A binder for this site on a Streptomyces peptidase inhibitor family I36 protein faced a surface of mixed chemistry. Its strands and loops presented aromatic rings alongside acidic side chains and exposed backbone. Covering nonpolar groups is generally favorable, but covering polar ones costs them their contacts with water, which the binder must replace. All structures and outcomes here were computed, so the effects on binding are predictions that experiments might not bear out.

Target sequence: MRTRNLLRGVAATALTLSALGLTLGTANADGWKDGWLDNTEFGLFCYEDAQNSVFDLSADDEYFPDDYFKGSKSCAGQTVDDNTRSYINNSCGFFVFVHPNMTGNKGWIPAGHRGNASSEFKDQISSAGRYC

Starting sequence of the 93-residue minibinder: QWVLDNLSDADLLEFLYASVKNAKPFGYDDKKEYEEKIKEDVERLKKSLDDPEKREALREKAKSMLKELPDDEKAKKKFKAFIKEVRGDDFLQ

The predicted pose of the binder on its target:
């Protein structure tokens, strides 16, 4: 079965493609699959319990509408704006804000804390500020 | 605003610390754990003053937070009460 040998070679190539996709995060400190973060980054997730797709930060971000969840799951490519349900914070403390430009109602996320957004903030935030 | 013109850098940073200490949590699963981490965050922010780059960044953020205060009597009363607590007197006397 000559085509089976080619498919096995293609499978090895597919693993190579997977490795390429998985390693691209070094340029932007982003792109970790399924809630996996750099140990110095702040991650926002579209599902509760740090599930599905993540958007990671290492600095202030004043405009979430231009930011998109990364990864290979269903939220990938969706805007972060008004679409965050959980977090893992491996960075400094953060304020997250309901309006762009670090304005409006805000909530605090302690350094080293993880959890689910409260009902007040779930699916509501549009910017974040890092407080080191 | 006149508040920015009359606050020292130390007052701005005390305002920042209080804002964090009294902040609404974005999320929680254990109020006691959250309160412990907040104390750690405030202490970490106080130690950041030893680094000139971090001190300047925190100062600028404190100024931005002050600009967000509503220009109404309720917000001014809250801010004056905060300053009185920090300094032990009326800020504008």
């Amino acid at each position: 079965m000559r085509t089976r040998n080619l498919l096995r070679g293609v499978a090895a190539t597919a693993l190579t493609l997977s490795a390429l996709g998985l390693t691209l995060g070094t340029a932007n400190a982003d792109g970790w699959k399924d809630g996996w973060l750099d140990n110095t980054e702040f991650g926002l997730f579209c599902y509760e319990d740090a599930q599905n797709s993540v958007f990671d930060l290492s600095a202030d971000d004043e405009y979430f509408p231009d930011d998109y969840f990364k990864g290979s799951k269903s939220c990938a490519g969706q805007t972060v704006d008004d679409n965050t349900r959980s977090y893992i914070n491996n960075s400094c403390g953060f304020f997250v804000f309901v309006h762009p430009n670090m304005t409006g109602n805000k909530g605090w996320i302690p350094a080293g804390h993880r959890g689910n957004a409260s009902s007040e903030f779930k699916d509501q935030i549009s910017s974040a500020g890092r407080y080191c | 605003q006149w508040v920015l013109d009359n606050l020292s850098d130390a007052d701005l940073l005390e305002f920042l610390y209080a804002s964090v200490k009294n902040a609404k949590p974005f999320g929680y699963d254990d109020k006691k754990e959250y309160e412990e981490k907040i104390k750690e965050d405030v202490e970490r922010l106080k130690k950041s003053l030893d680094d000139p780059e971090k001190r300047e960044a925190l100062r600028e953020k404190a100024k931005s937070m002050l600009k967000e205060l509503p220009d109404d009597e309720k917000a001014k009363k809250k801010f004056k009460a905060f300053i009185k607590e920090v300094r032990g007197d009326d800020f504008l006397q």

Each trial made two swaps in the binder and was compared with the parent, the best design up to that point.

## Trial 1: K24M and F26D

Both positions lay in the loop between the binder's first two helices. K24 formed a salt bridge with target E120, packed on F121 and made a backbone hydrogen bond to W108. F26 sat among target Y87, V96, I109, F121 and I125, its backbone bonded to W108 and S118. The variant underperformed the parent in silico by a wide margin. It had no reliable pose, plausibly because it both removed a charge pair and introduced a carboxylate at a hydrophobic pocket.

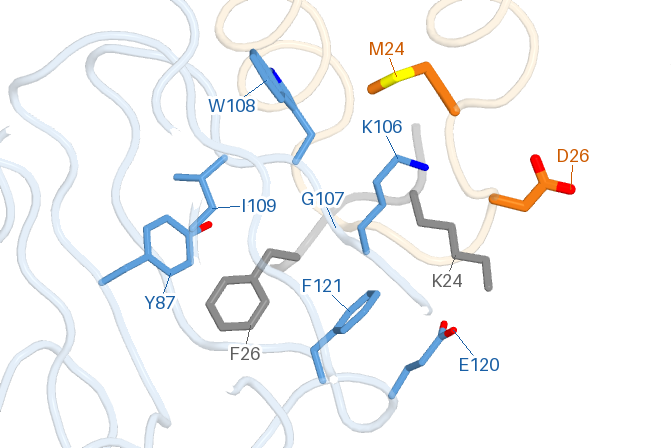
K24M and F26D are laid onto the parent's pose near target Y87, W108, I109, E120 and F121, with old side chains gray, new ones orange and target residues blue. Here and below, any dashes link polar atoms that lie close in one sampled model; some don't hold up in repeat predictions, and the text doesn't count them.

## Trial 2: K24I and P25T

K24 supplied the salt bridge to target E120, while its loop neighbor P25 only grazed G107, W108, S118 and F121. In silico, this pair underperformed badly. No dependable complex emerged. Isoleucine could not pair with glutamate, and losing proline may also have loosened the loop.

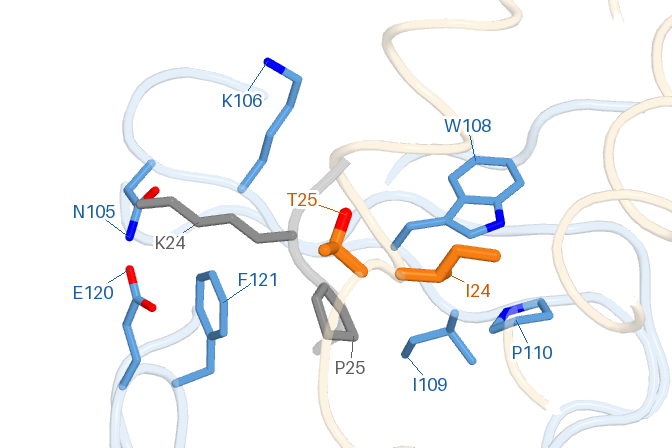
K24I and P25T are superimposed on the parent's pose beside target W108, E120 and F121.

## Trial 3: P25N and F26M

These swaps replaced the lightly touching proline and the ring that filled the target's pocket around V96 and I109. The design fell far short of the parent in silico. Its placement was uncertain even with K24 intact, perhaps because two flexible residues left the loop less well shaped for the site.

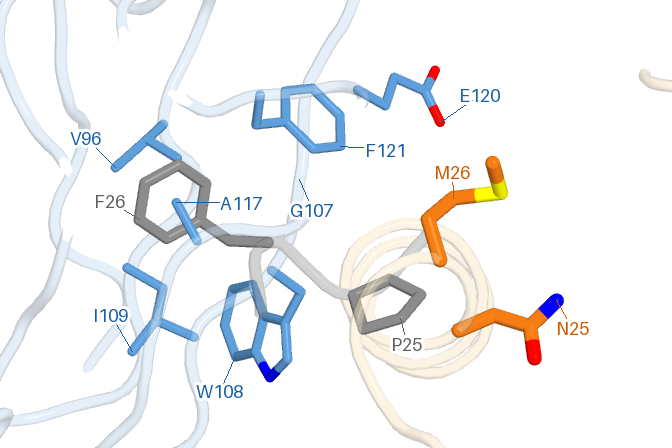
P25N and F26M are overlaid on the parent's pose near target V96, W108, I109 and F121.

## Trial 4: K24G and L45A

K24 reached target E120 and F121, and L45, in binder helix 2, rested on target Y131 and C132. Severe underperformance followed in silico. The model found no convincing pose, possibly because trimming both side chains weakened two separate patches at once. The starting design remained the parent.

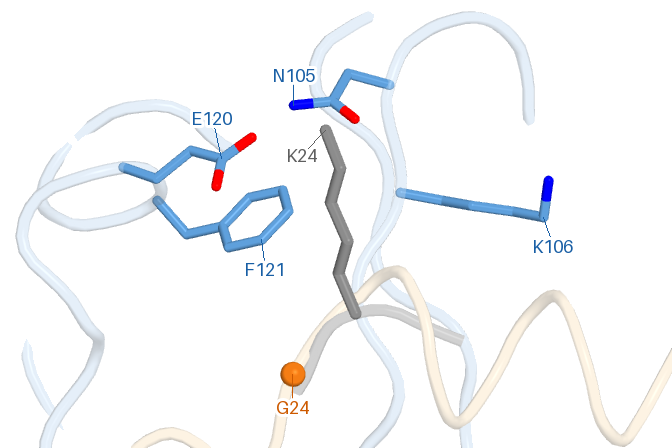
K24G is placed on the parent's pose next to target K106, E120 and F121.

## Trial 5: V20I and D29F

V20, in helix 1, packed against target F95 and W108, whereas D29, in the loop, scarcely reached H113. The variant outperformed the parent in silico, and both swaps were carried forward.

I20 kept the same aromatic partners, and F29 lay against target P110 and H113. Binder Y28 also gained a hydrogen bond to the target's S119 backbone, although binder I38 left W108. Greater nonpolar coverage was a likely benefit, but neither swap could be credited alone.

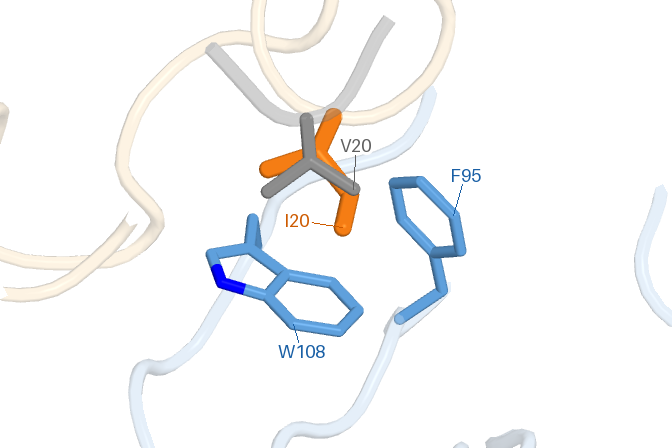
V20I is shown with target F95 and W108.

## Trial 6: G27F and Y28I

In the loop, G27 brushed target Y87 and N116 to S118, while Y28 packed on S118 and hydrogen-bonded to the S119 backbone. Together the swaps underperformed in silico.

F27 contacted target Y87, P110 and H113, and binder F29 lost P110, suggesting that the rings competed for one surface. I28 made a backbone bond to target N116 but gave up both of tyrosine's contacts.

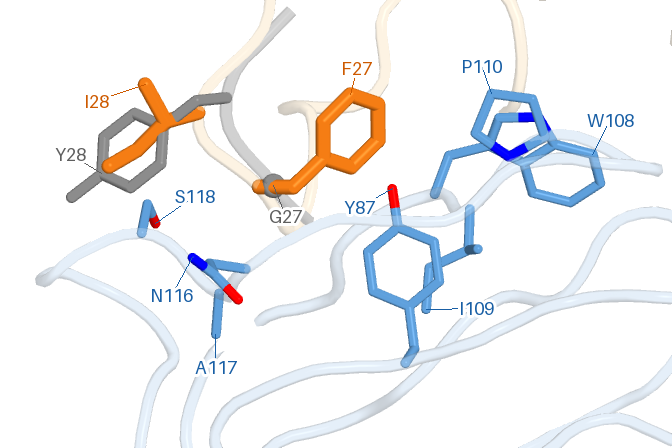
G27F and Y28I appear among target Y87, P110, N116 and S118.

## Trial 7: K37G and S64R

K37, in helix 2, leaned on target P110, and S64, in helix 3, had no lasting partner. This combination outperformed the parent in silico and took its place.

R64 formed a salt bridge with target E62 and a hydrogen bond to the N101 backbone, while G37 hardly touched the target. Binder Y28 gained backbone bonding and packing with target N116, although some packing elsewhere, including binder F29 on P110, disappeared. Arginine's reach to an acidic loop offered the simplest explanation, but its contribution was not isolated.

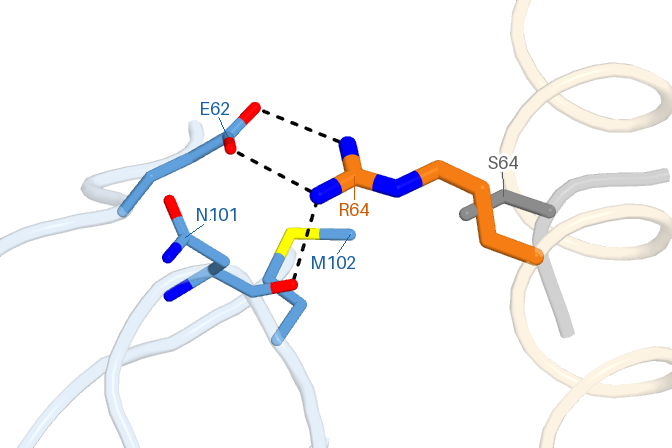
S64R is shown with target E62, N101 and M102.

## Trial 8: L16T and Y34K

L16, in helix 1, now made only glancing contact with target Y131. Y34, in helix 2, packed on target W108 and P110. The new design heavily underperformed in silico.

T16 did pack on Y131, but K34 found no steady partner, and binder R64 lost its bond to target N101. A flexible, charged chain was probably a poor substitute for a flat ring over tryptophan and proline.

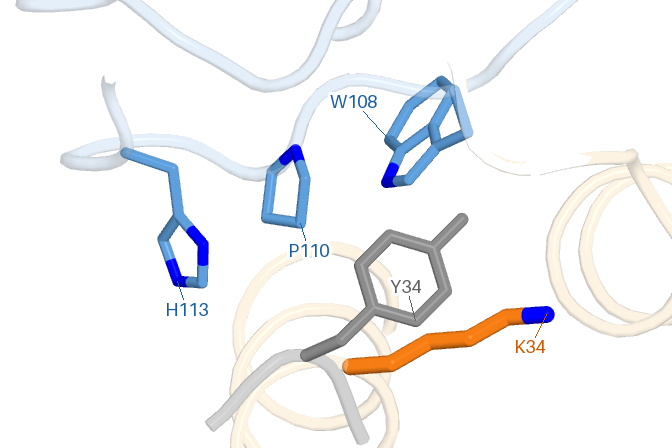
Y34K is drawn near target W108, P110 and H113.

## Trial 9: F26M and K61W

F26 occupied the hydrophobic pocket, now also touching target L44. K61, in helix 3, paired with target D60, bonded to the R130 backbone and packed on M102 and Y131. In silico, the result underperformed the parent.

M26 kept its backbone bonds and reached target F42, but lost L44, G107, A117 and F121. W61 packed on target F95, G129 and Y131 without either of lysine's polar interactions. Both changes could have hurt. Since methionine held a pose here, the collapse in trial 3 may have involved P25N or the earlier parent.

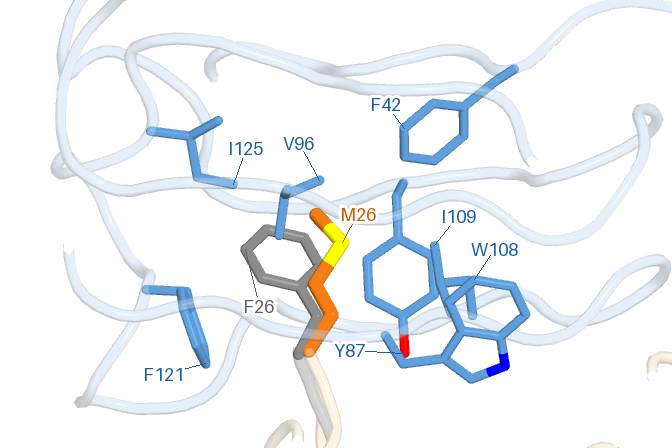
F26M is shown among target F42, Y87, V96, I109, F121 and I125.

## Trial 10: D41A and L58I

D41, in helix 2, hydrogen-bonded to target W108 and the A111 backbone and packed on W108 and P110. L58, in helix 3, lay on target Y131. The parent outperformed this variant in silico.

A41 retained only packing on W108, and I58 left Y131 to graze C132. Removing a carboxylate that satisfied two target donors was probably costly, and isoleucine's branching may have fitted less well.

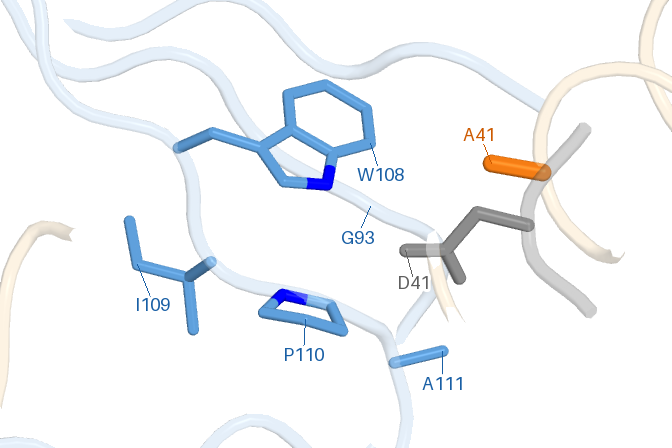
D41A is drawn with target W108, P110 and A111.

## Trial 11: K61R and R64Y

These helix 3 residues formed salt bridges with target D60 and E62, respectively, and bonded to the backbones of R130 and N101. Swapping them gave a design that underperformed in silico.

R61 preserved the D60 bridge but lost the R130 bond, while Y64 merely packed on target M102. Nonpolar contact apparently did not repay the loss of one charge pair and two hydrogen bonds.

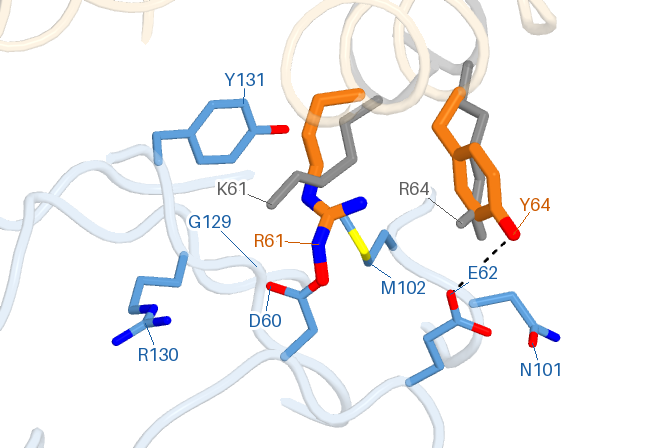
K61R and R64Y are shown near target D60, E62, N101, M102 and R130.

## Trial 12: K24R and E68L

K24 paired with target E120, and E68, in helix 3, packed on target T103 and bonded to the G104 backbone. The variant underperformed its parent in silico.

R24 reproduced lysine's contacts, and the pose survived, consistent with a need for positive charge there. L68 still touched T103 but could not make the side-chain hydrogen bond, a likely source of the decline.

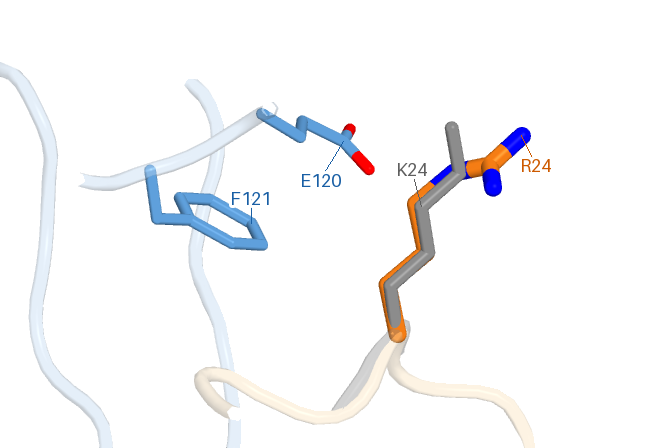
K24R is shown beside target E120 and F121.

## Trial 13: Y28L and L45E

Y28 ran along target N116 to S119, and L45 covered target Y131 and C132. In silico, the pair underperformed.

L28 kept the N116 backbone bond and S118 packing but, like isoleucine earlier, lacked the S119 bond. E45 touched only C132, and binder S48 lost its bond to that residue's backbone. Tyrosine's hydroxyl and leucine's nonpolar surface both seemed useful in their original places.

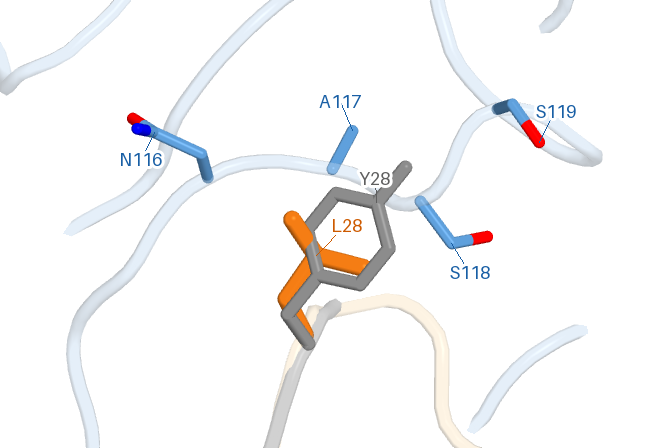
Y28L is drawn along target N116, A117, S118 and S119.

## Trial 14: Y34E and G37N

In helix 2, Y34 rested on target W108 and P110, while G37 sat at the fringe of P110 and H113. These swaps underperformed the parent in silico.

N37 packed on both of its target neighbors and hydrogen-bonded to H113, but E34 made no persistent contact. With either charge at position 34 now associated with a decline, the missing ring was the likelier cause.

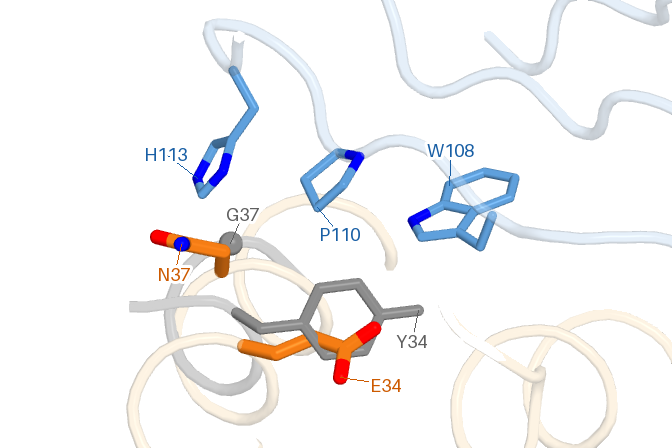
Y34E and G37N appear with target W108, P110 and H113.

## Trial 15: K24L and E33L

K24 held the salt bridge to target E120, whereas E33, in helix 2, only skimmed target H113. The variant underperformed drastically in silico. No trustworthy pose remained, as with every uncharged replacement of K24. Because E33 contributed so little contact, suspicion fell mainly on the lost lysine.

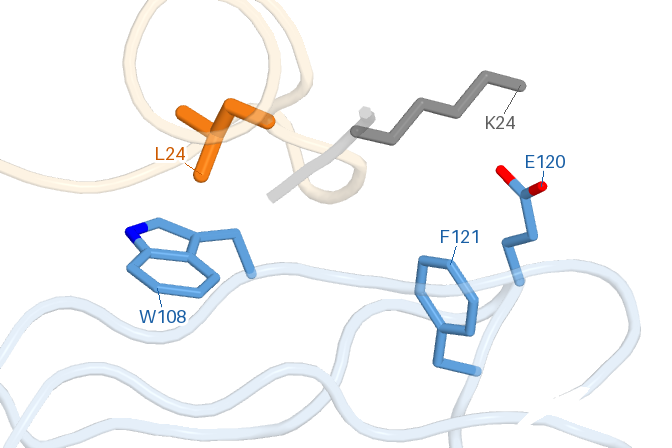
K24L is laid onto the parent's pose near target W108, E120 and F121.

## Trial 16: S19L and E68K

S19, in helix 1, lightly touched target F95, and E68 engaged target T103 and the G104 backbone. Compared with the parent, the design underperformed in silico.

L19 gained packing on F95, but K68 made only faint contact with target N101 and T103, and binder R64 lost its N101 bond. Like leucine, lysine could not accept a hydrogen bond through its side chain, which may have outweighed the added packing.

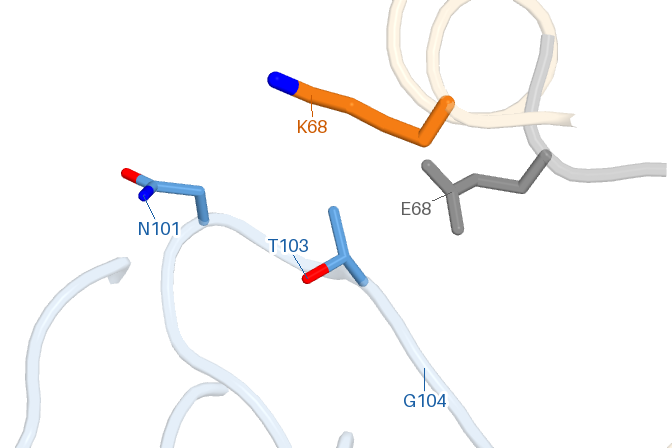
E68K is shown near target N101, T103 and G104.

## What the target asked of a binder

The best design came from trial 7 and carried V20I, D29F, K37G and S64R. It far outperformed the starting design in silico, with a confidently predicted interface.

Final sequence: QWVLDNLSDADLLEFLYASIKNAKPFGYFDKKEYEEGIKEDVERLKKSLDDPEKREALREKAKRMLKELPDDEKAKKKFKAFIKEVRGDDFLQ

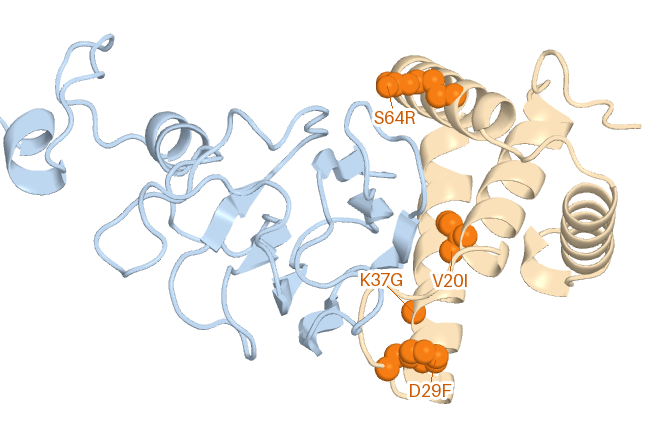
The whole final complex is shown with the target pale blue, the binder pale orange and the side chains that differ from the start as orange spheres.

Because swaps came in pairs, preferences at single positions remained inferences. The predictions most clearly favored preserving the binder's loop: a positive side chain at 24 for target E120, proline at 25, phenylalanine at 26 in the hydrophobic pocket, and tyrosine at 28 along target N116 to S119. This loop also bonded to the target's backbone at W108, N116 and S118.

Around it, the models favored isoleucine at binder position 20 against target F95 and W108, an aromatic ring at 34 over W108 and P110, and leucines at 45 and 58 against Y131. The preferred polar partners were binder D41 for target W108 and A111, binder K61 and R64 for target D60 and E62, and binder E68 for the target's G104 backbone. F29 and G37 accompanied improvements but kept no firm contact in the final complex.

The predictions disfavored neutralizing position 24, placing charge at the nonpolar contacts of 26, 34 or 45, crowding the loop with a ring at 27, and trading established salt bridges or hydrogen bonds for hydrophobic bulk.